# Substitutions in a minibinder against a DUF2922 protein

The starting design is a 93-residue minibinder against a DUF2922 domain-containing protein from Selenomonadaceae. Its first two helices rest against a target helix and nearby loops, while its strand pairs with a methionine-rich target strand. All structures and outcomes here are computed, not measured.

Target sequence: MSTKKQLRMTMTMSSGKEMTMSLADPKDGLTKAEVTTCLQNVIDKKAIVAGEAYPVSIKDIAIQTVDTEKLS

Starting design: LSRIAKIIAAVGAALALTPPGLEAVANQFFDIILELVETGDKRAIRKFRRLARKYRKEARRALRNFSFDSPDEKLSPEELVEEFEEIVEEEDQ

Co-folded model of the target and the binder:
């Protein structure tokens, strides 16, 4: 049995378009507050720029858990 | 320029959010990005290289789990690691 976690973070850009970041195997016990703090730093520091667009708000934060069971 | 900023941002985010969670280091990378974006000064890239060399092992490990999908660019974990190593190995003129 294999369990995979993926953290997905969607941000709204100044252009109105969306940007998604994905992180496999996020640390255990990660809270939405902790992720929000990190993403707020990205917004405040203009840390990611797509052309002239920059992130202005956090749209969604989700943890996706996928369990894979091998039949053997 | 913007590709380098994306690599630095990816390092910072990955370091903060993967075990063990190096949030203080991540903030240093975010500060370097802000300096680079606002000034365009290549000295910010030198600051990045010094910090990246100090945390090179941790950054590589964290980036293997990170992907970036923006309207104008998609970066896989392999591409992020490759670009990170290229920037770390590059010498200033």
């Amino acid at each position: 049995m294999s369990t995979k976690k993926q953290l997905r973070m969607t941000m709204t850009m100044s252009s109105g378009k969306e940007m998604t970041m994905s992180l496999a195997d996020p640390k255990d016990g990660l809270t939405k507050a902790e992720v929000t703090t990190c993403l707020q730093n990205v917004i405040d520091k203009k840390a990611i720029v797509a052309g002239e667009a920059y992130p202005v708000s956090i749209k969604d934060i989700a943890i996706q858990t996928v369990d894979t069971e091998k039949l053997s | 320029l913007s590709r380098i900023a994306k690599i630095i941002a990816a390092v910072g985010a990955a370091l903060a959010l993967t075990p063990p969670g190096l949030e203080a280091v991540a903030n240093q990378f975010f500060d370097i990005i802000l300096e680079l974006v606002e000034t365009g000064d290549k000295r910010a890239i030198r600051k990045f290289r010094r910090l990246a060399r100090k945390y090179r092992k941790e950054a590589r490990r964290a980036l293997r789990n990170f992907s970036f999908d923006s309207p104008d660019e998609k970066l896989s974990p392999e591409e992020l690691v490759e670009e990170f190593e290229e920037i770390v190995e590059e010498e200033d003129q």

Substitutions are always in the binder. Each design is built from and compared with the baseline, the best design so far.

## Design 1

What follows from changing alanine 13 to isoleucine in helix 1 and leucine 34 to glutamate in helix 2?

The pair is expected to enhance affinity and becomes the baseline. Ala13 only grazes target Cys38, whereas Ile13 reaches target Met9 and Val42. Glu34 forms a salt bridge with target Lys45, replacing one from binder Asp31. Either substitution could be responsible.

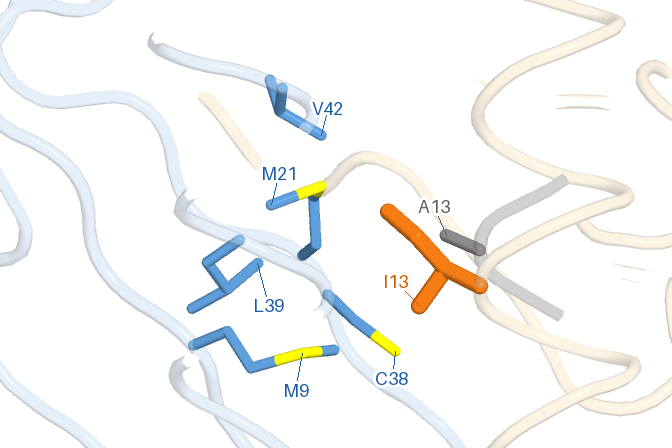
Alanine 13 to isoleucine near target Met9 and Val42, with the old side chain gray, the new orange and the target blue. These views use one predicted model apiece and draw its polar contacts as dashes; only those that persist from model to model count as bonds in the text.

## Design 2

How does the binder respond to phenylalanine 30 to isoleucine in helix 2 and phenylalanine 68 to isoleucine in the strand?

Predicted affinity is about the same, so the baseline stays. Position 30 loosens against target Asn41 and Lys45, and position 68 keeps target Met19 but loses Met21 and Ile48. Neither ring seems essential.

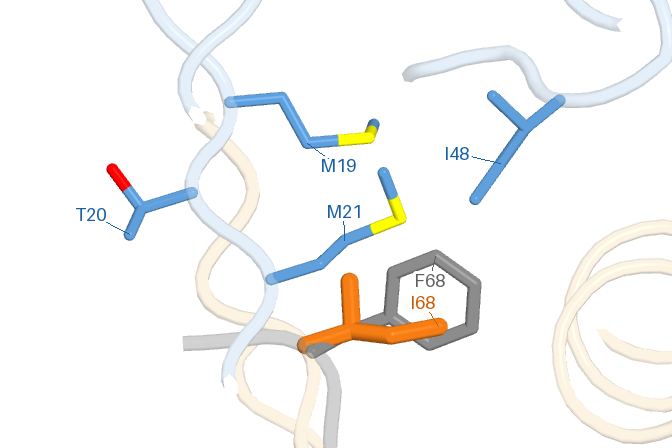
Phenylalanine 68 to isoleucine near target Met19, Met21 and Ile48.

## Design 3

What if phenylalanine 30 to isoleucine comes with isoleucine 33 to alanine in helix 2 and aspartate 69 to serine in the strand?

This design comes out ahead in the prediction, and all three carry forward. Ile30 again touches lightly, while Ala33 keeps target Ala47 but releases Lys45. Ser69 retains the backbone hydrogen bond to target Thr20 and loses the bond to Ser22. These thinner contacts do not explain the gain, though binder Ile13 adds packing against target Met21 and Cys38.

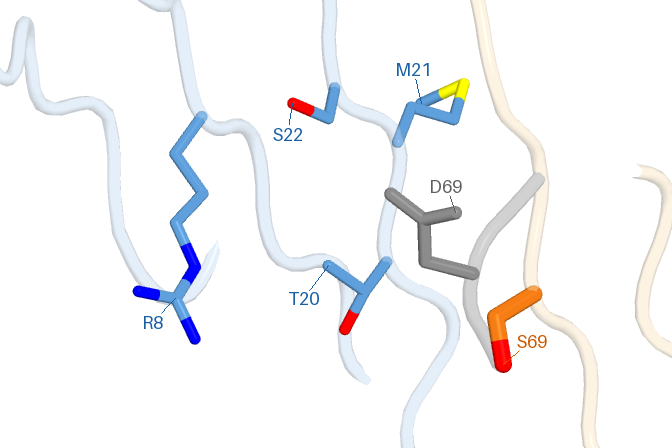
Aspartate 69 to serine near target Thr20 and Ser22.

## Design 4

What comes of alanine 16 to glycine and leucine 17 to tyrosine in helix 1, plus aspartate 72 to histidine in a loop?

They are expected to reduce affinity sharply. Leu17 sits among target Met9, Leu30 and Val35; tyrosine reaches more neighbors, but its bulk and hydroxyl may suit this nonpolar pocket poorly. Glycine may also destabilize the helix. His72 keeps the contact with target Ala50.

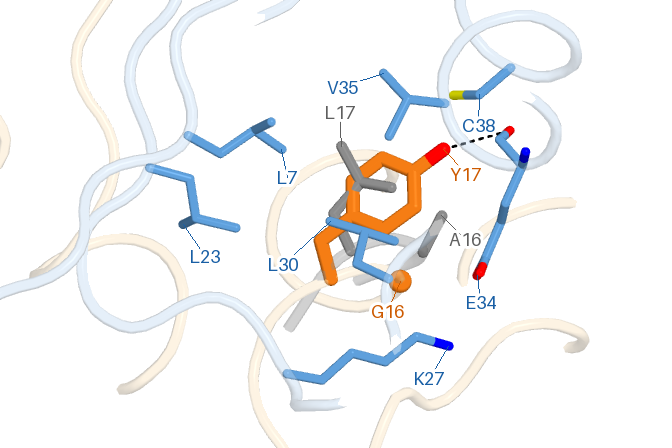
Leucine 17 to tyrosine and alanine 16 to glycine near target Lys27, Leu30 and Val35.

## Design 5

How do lysine 6 to leucine in helix 1, asparagine 27 to histidine in helix 2 and phenylalanine 66 to tyrosine in the strand fare?

The prediction is level, and none is kept. Position 6 shifts from target Ala50 to Ile48, and position 27 still just brushes target Asn41. Tyr66 preserves the ring's packing on target Met21 and Leu23, suggesting room for a hydroxyl.

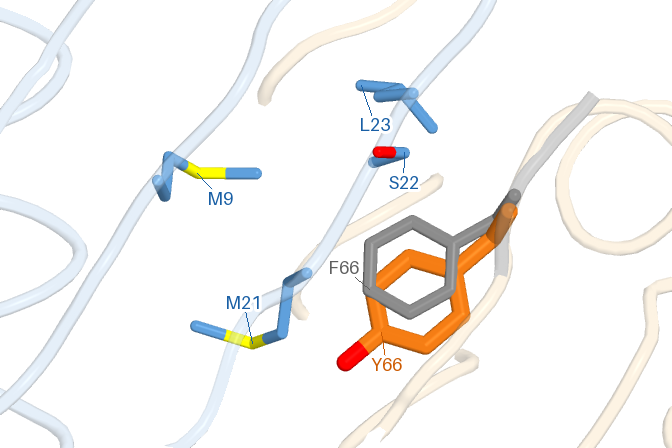
Phenylalanine 66 to tyrosine near target Met21 and Leu23.

## Design 6

What about leucine 17 to proline, phenylalanine 66 to isoleucine and serine 69 to aspartate?

The design comes out far behind in the prediction. Proline, which lacks an amide hydrogen and can distort helices, loses the backbone hydrogen bond with target Lys27. Ile66 gives up target Met21, while Asp69 still pairs with target Thr20. Proline is a plausible cause, but is not tested alone.

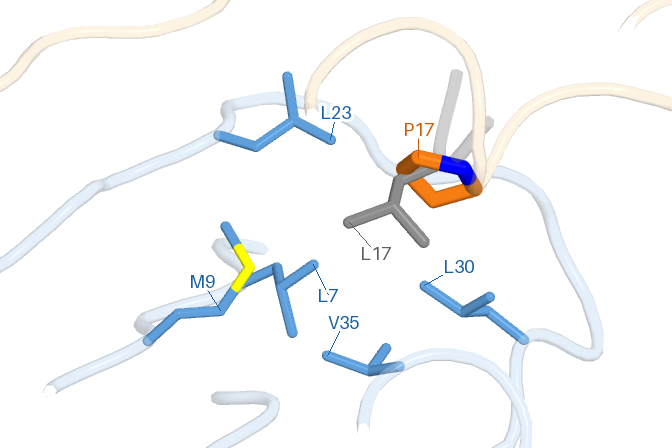
Leucine 17 to proline near target Met9, Leu30 and Val35.

## Design 7

Where do serine 69 to tyrosine and serine 70 to threonine, both in the strand, leave the design?

Expected affinity holds steady, as does the baseline. Position 69 bonds to target Thr20 through its backbone, which tyrosine can do equally well. Thr70 settles more closely on target Met19 without evident benefit.

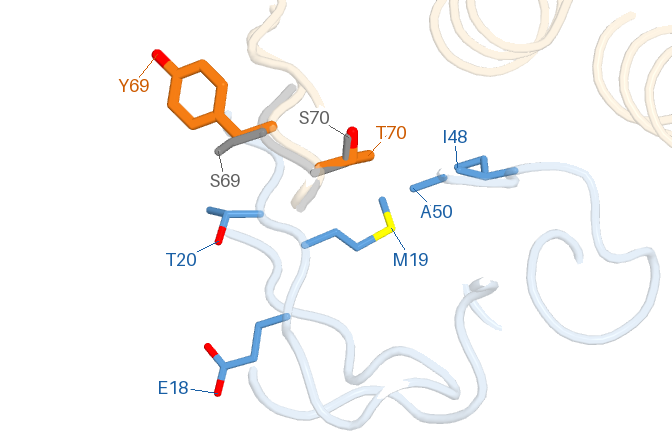
Serine 69 to tyrosine and serine 70 to threonine near target Met19 and Thr20.

## Design 8

What happens with threonine 18 to tyrosine, in the loop after helix 1, and phenylalanine 68 to isoleucine?

Together they are expected to enhance affinity, and both enter the baseline. Thr18 hardly reaches the target, whereas Tyr18 lies against target Leu23 and Asp25. Ile68 again keeps only target Met19. The added ring is the likelier contributor, since Ile68 also appears in the neutral Design 2.

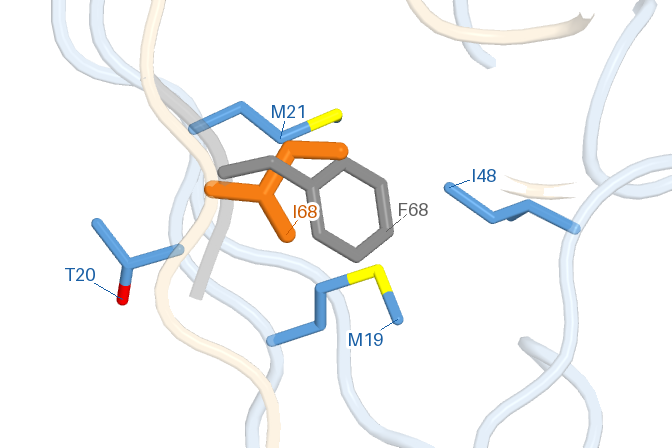
Phenylalanine 68 to isoleucine beside target Met19, Met21 and Ile48.

## Design 9

What is the effect of leucine 17 to glycine with serine 67 to tyrosine in the strand?

Predicted affinity falls steeply. Both positions keep their backbone hydrogen bonds, but glycine abandons target Met9, Leu30, Val35 and Cys38. The emptied hydrophobic pocket probably accounts for the loss.

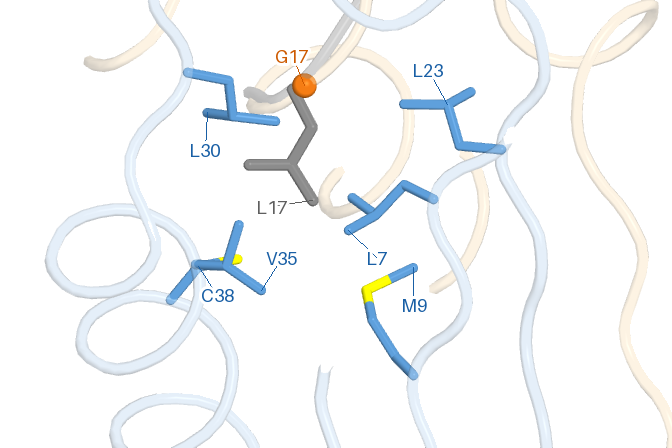
Leucine 17 to glycine near target Met9, Leu30, Val35 and Cys38.

## Design 10

How do tyrosine 18 to asparagine and glutamate 34 to aspartate compare with the baseline?

They come out behind in the prediction. Asn18 keeps target Leu23 but trades packing on target Asp25 for a hydrogen bond to its backbone, perhaps a poor exchange for a broad ring. The shorter Asp34 still touches target Lys45.

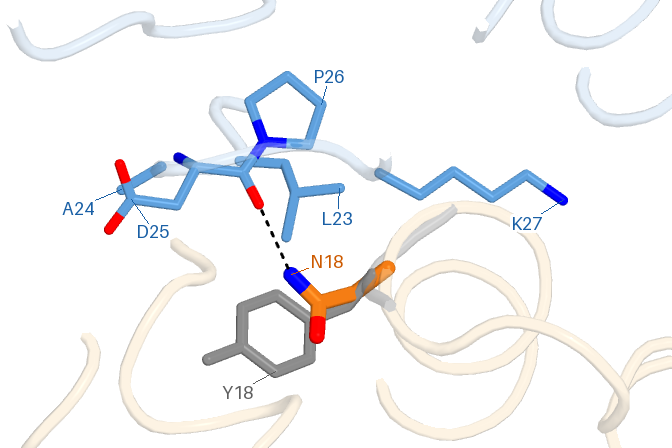
Tyrosine 18 to asparagine near target Leu23 and Asp25.

## Design 11

What results from isoleucine 30 to valine with asparagine 65 to glycine in helix 3?

The prediction scarcely moves, and the baseline stands. Val30 still meets target Val42. Gly65 loses packing on target Ala24 but keeps the backbone hydrogen bond, which may be the more important contact.

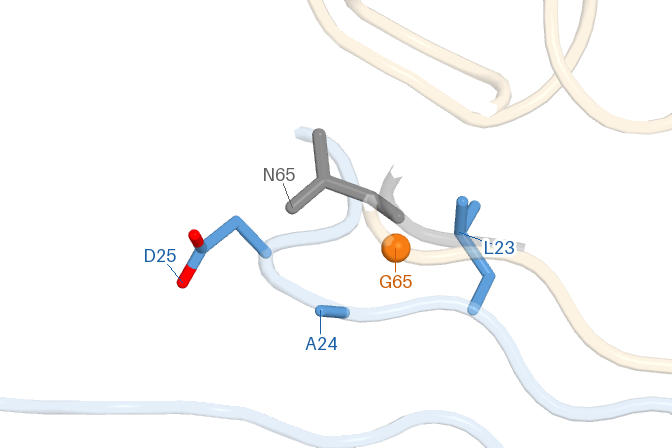
Asparagine 65 to glycine near target Ala24.

## Design 12

What do lysine 6 to methionine and isoleucine 13 to valine do?

This pair is expected to reduce affinity. Met6 adds contact with target Ala50 but loses lysine's hydrogen bond to the target Val49 backbone. The shorter Val13 keeps target Cys38 while losing Met21 and Val42. Either loss could matter.

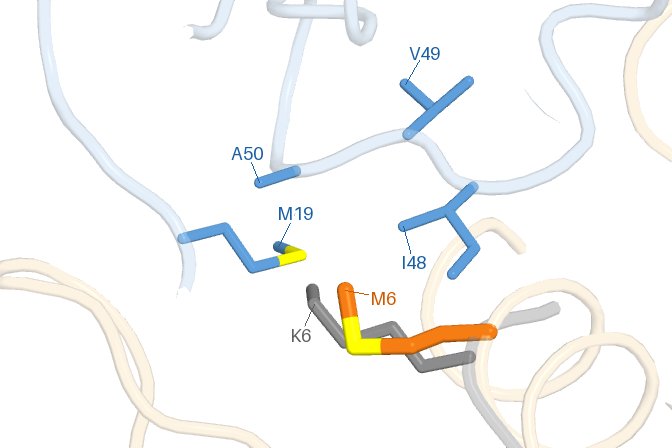
Lysine 6 to methionine near target Ile48, Val49 and Ala50.

## Design 13

How does aspartate 31 to glutamate in helix 2 fare alongside asparagine 65 to glutamine?

Affinity is expected to stay much the same, so neither is kept. Each side chain grows by one carbon with its chemistry intact, preserving position 31's salt bridge to target Lys45 and position 65's contacts with target Ala24.

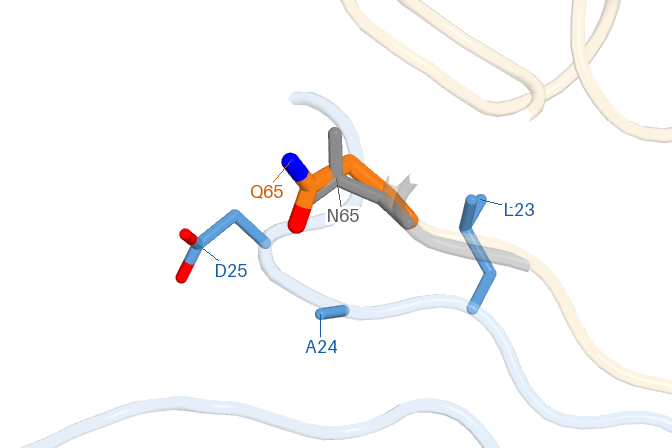
Asparagine 65 to glutamine near target Ala24.

## Design 14

What follows from serine 2 to leucine in helix 1 and asparagine 65 to tyrosine?

The prediction puts this design behind. Leu2 rests against target Val49, but the hydrogen bonds from binder Ser2 and Lys6 to that residue's backbone disappear. Tyr65 keeps its contacts with target Ala24, which points to position 2 as the likelier cause.

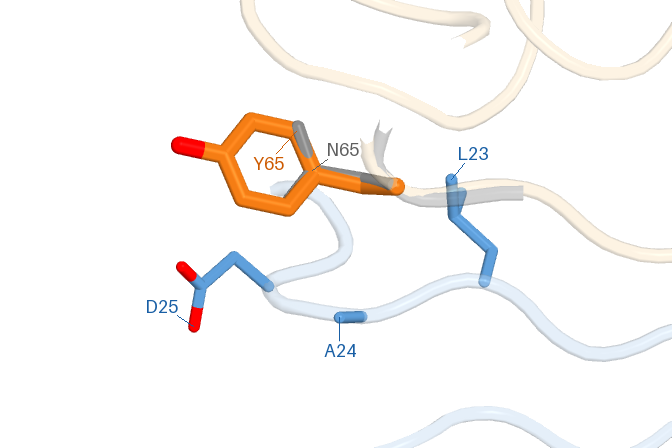
Asparagine 65 to tyrosine near target Ala24.

## Design 15

What about isoleucine 13 to arginine, with the loop substitutions tyrosine 18 to phenylalanine and proline 71 to lysine?

A large reduction in affinity is expected. Arg13 places a charge among target Met21, Val42 and Ile48, where shedding water is probably costly. Phe18 preserves the ring contacts, while Lys71 loses proline's packing on target Lys17, Glu18 and Ala50.

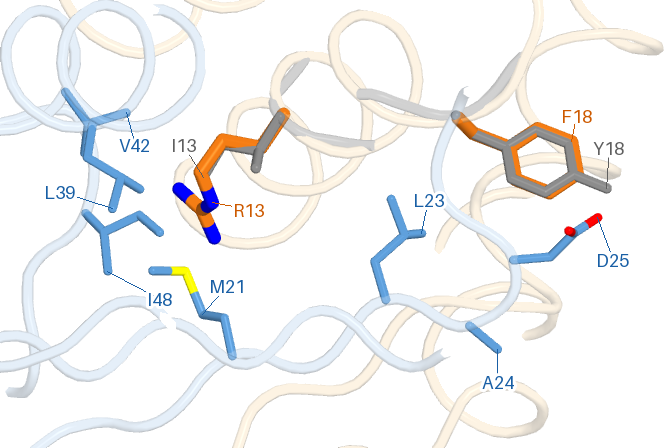
Isoleucine 13 to arginine and tyrosine 18 to phenylalanine near target Met21, Leu23, Asp25 and Val42.

## Design 16

Where do alanine 16 to valine and serine 67 to phenylalanine place the design?

It draws level in the prediction, leaving the baseline in place. Val16 sits closer against target Cys38 to no clear advantage. Phe67, like serine, engages target Ser22 only through the backbone.

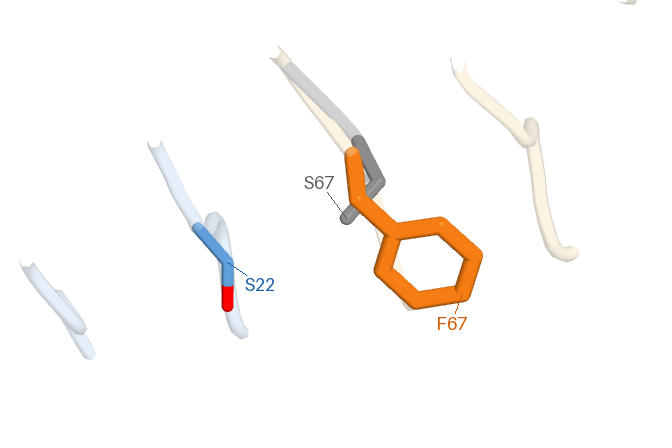
Serine 67 to phenylalanine near target Ser22.

## Design 17

What comes of lysine 6 to threonine, isoleucine 30 to arginine and aspartate 31 to tyrosine?

The combination lands far behind in the prediction. Thr6 loses the hydrogen bond to target Val49, Arg30 leaves target Val42 for Asn41, and Tyr31 forfeits the salt bridge to target Lys45. Removing an acid and adding a base near that lysine may compound the losses.

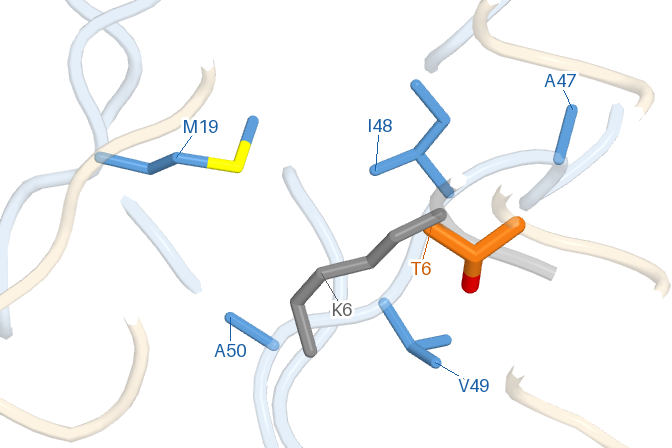
Lysine 6 to threonine near target Ile48 and Val49.

## What the target wants

Design 8 is the best overall, far ahead of the start in the prediction. It carries Ile13, Tyr18, Ile30, Ala33, Glu34, Ile68 and Ser69.

Its sequence: LSRIAKIIAAVGIALALYPPGLEAVANQFIDIAEELVETGDKRAIRKFRRLARKYRKEARRALRNFSISSPDEKLSPEELVEEFEEIVEEEDQ

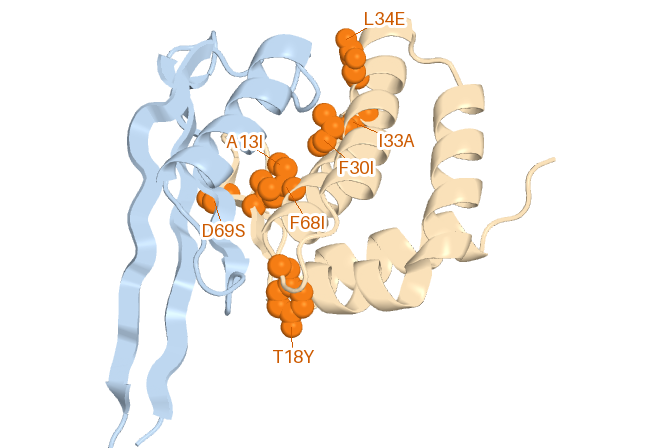
The final complex, with the target pale blue, the binder pale orange and side chains that differ from the start as orange spheres.

Because substitutions come in groups, preferences at single positions are inferred. The predictions favor a hydrophobic core of binder Ile13 and Leu17 against the target helix, flanked by an aromatic ring at position 18. Around it, they favor hydrogen bond donors at binder positions 2 and 6 for the target Val49 backbone, a nonpolar residue at 30, and acids at 31 and 34 near target Lys45.

Binder positions 65, 67 and 69 pair with the target through their backbones and appear to accept varied side chains, while a ring at 66 covers target Met21 and Leu23. The predictions disfavor shrinking or charging position 13, replacing Leu17 with glycine, proline or tyrosine, and giving up the polar contacts at the edge of the interface.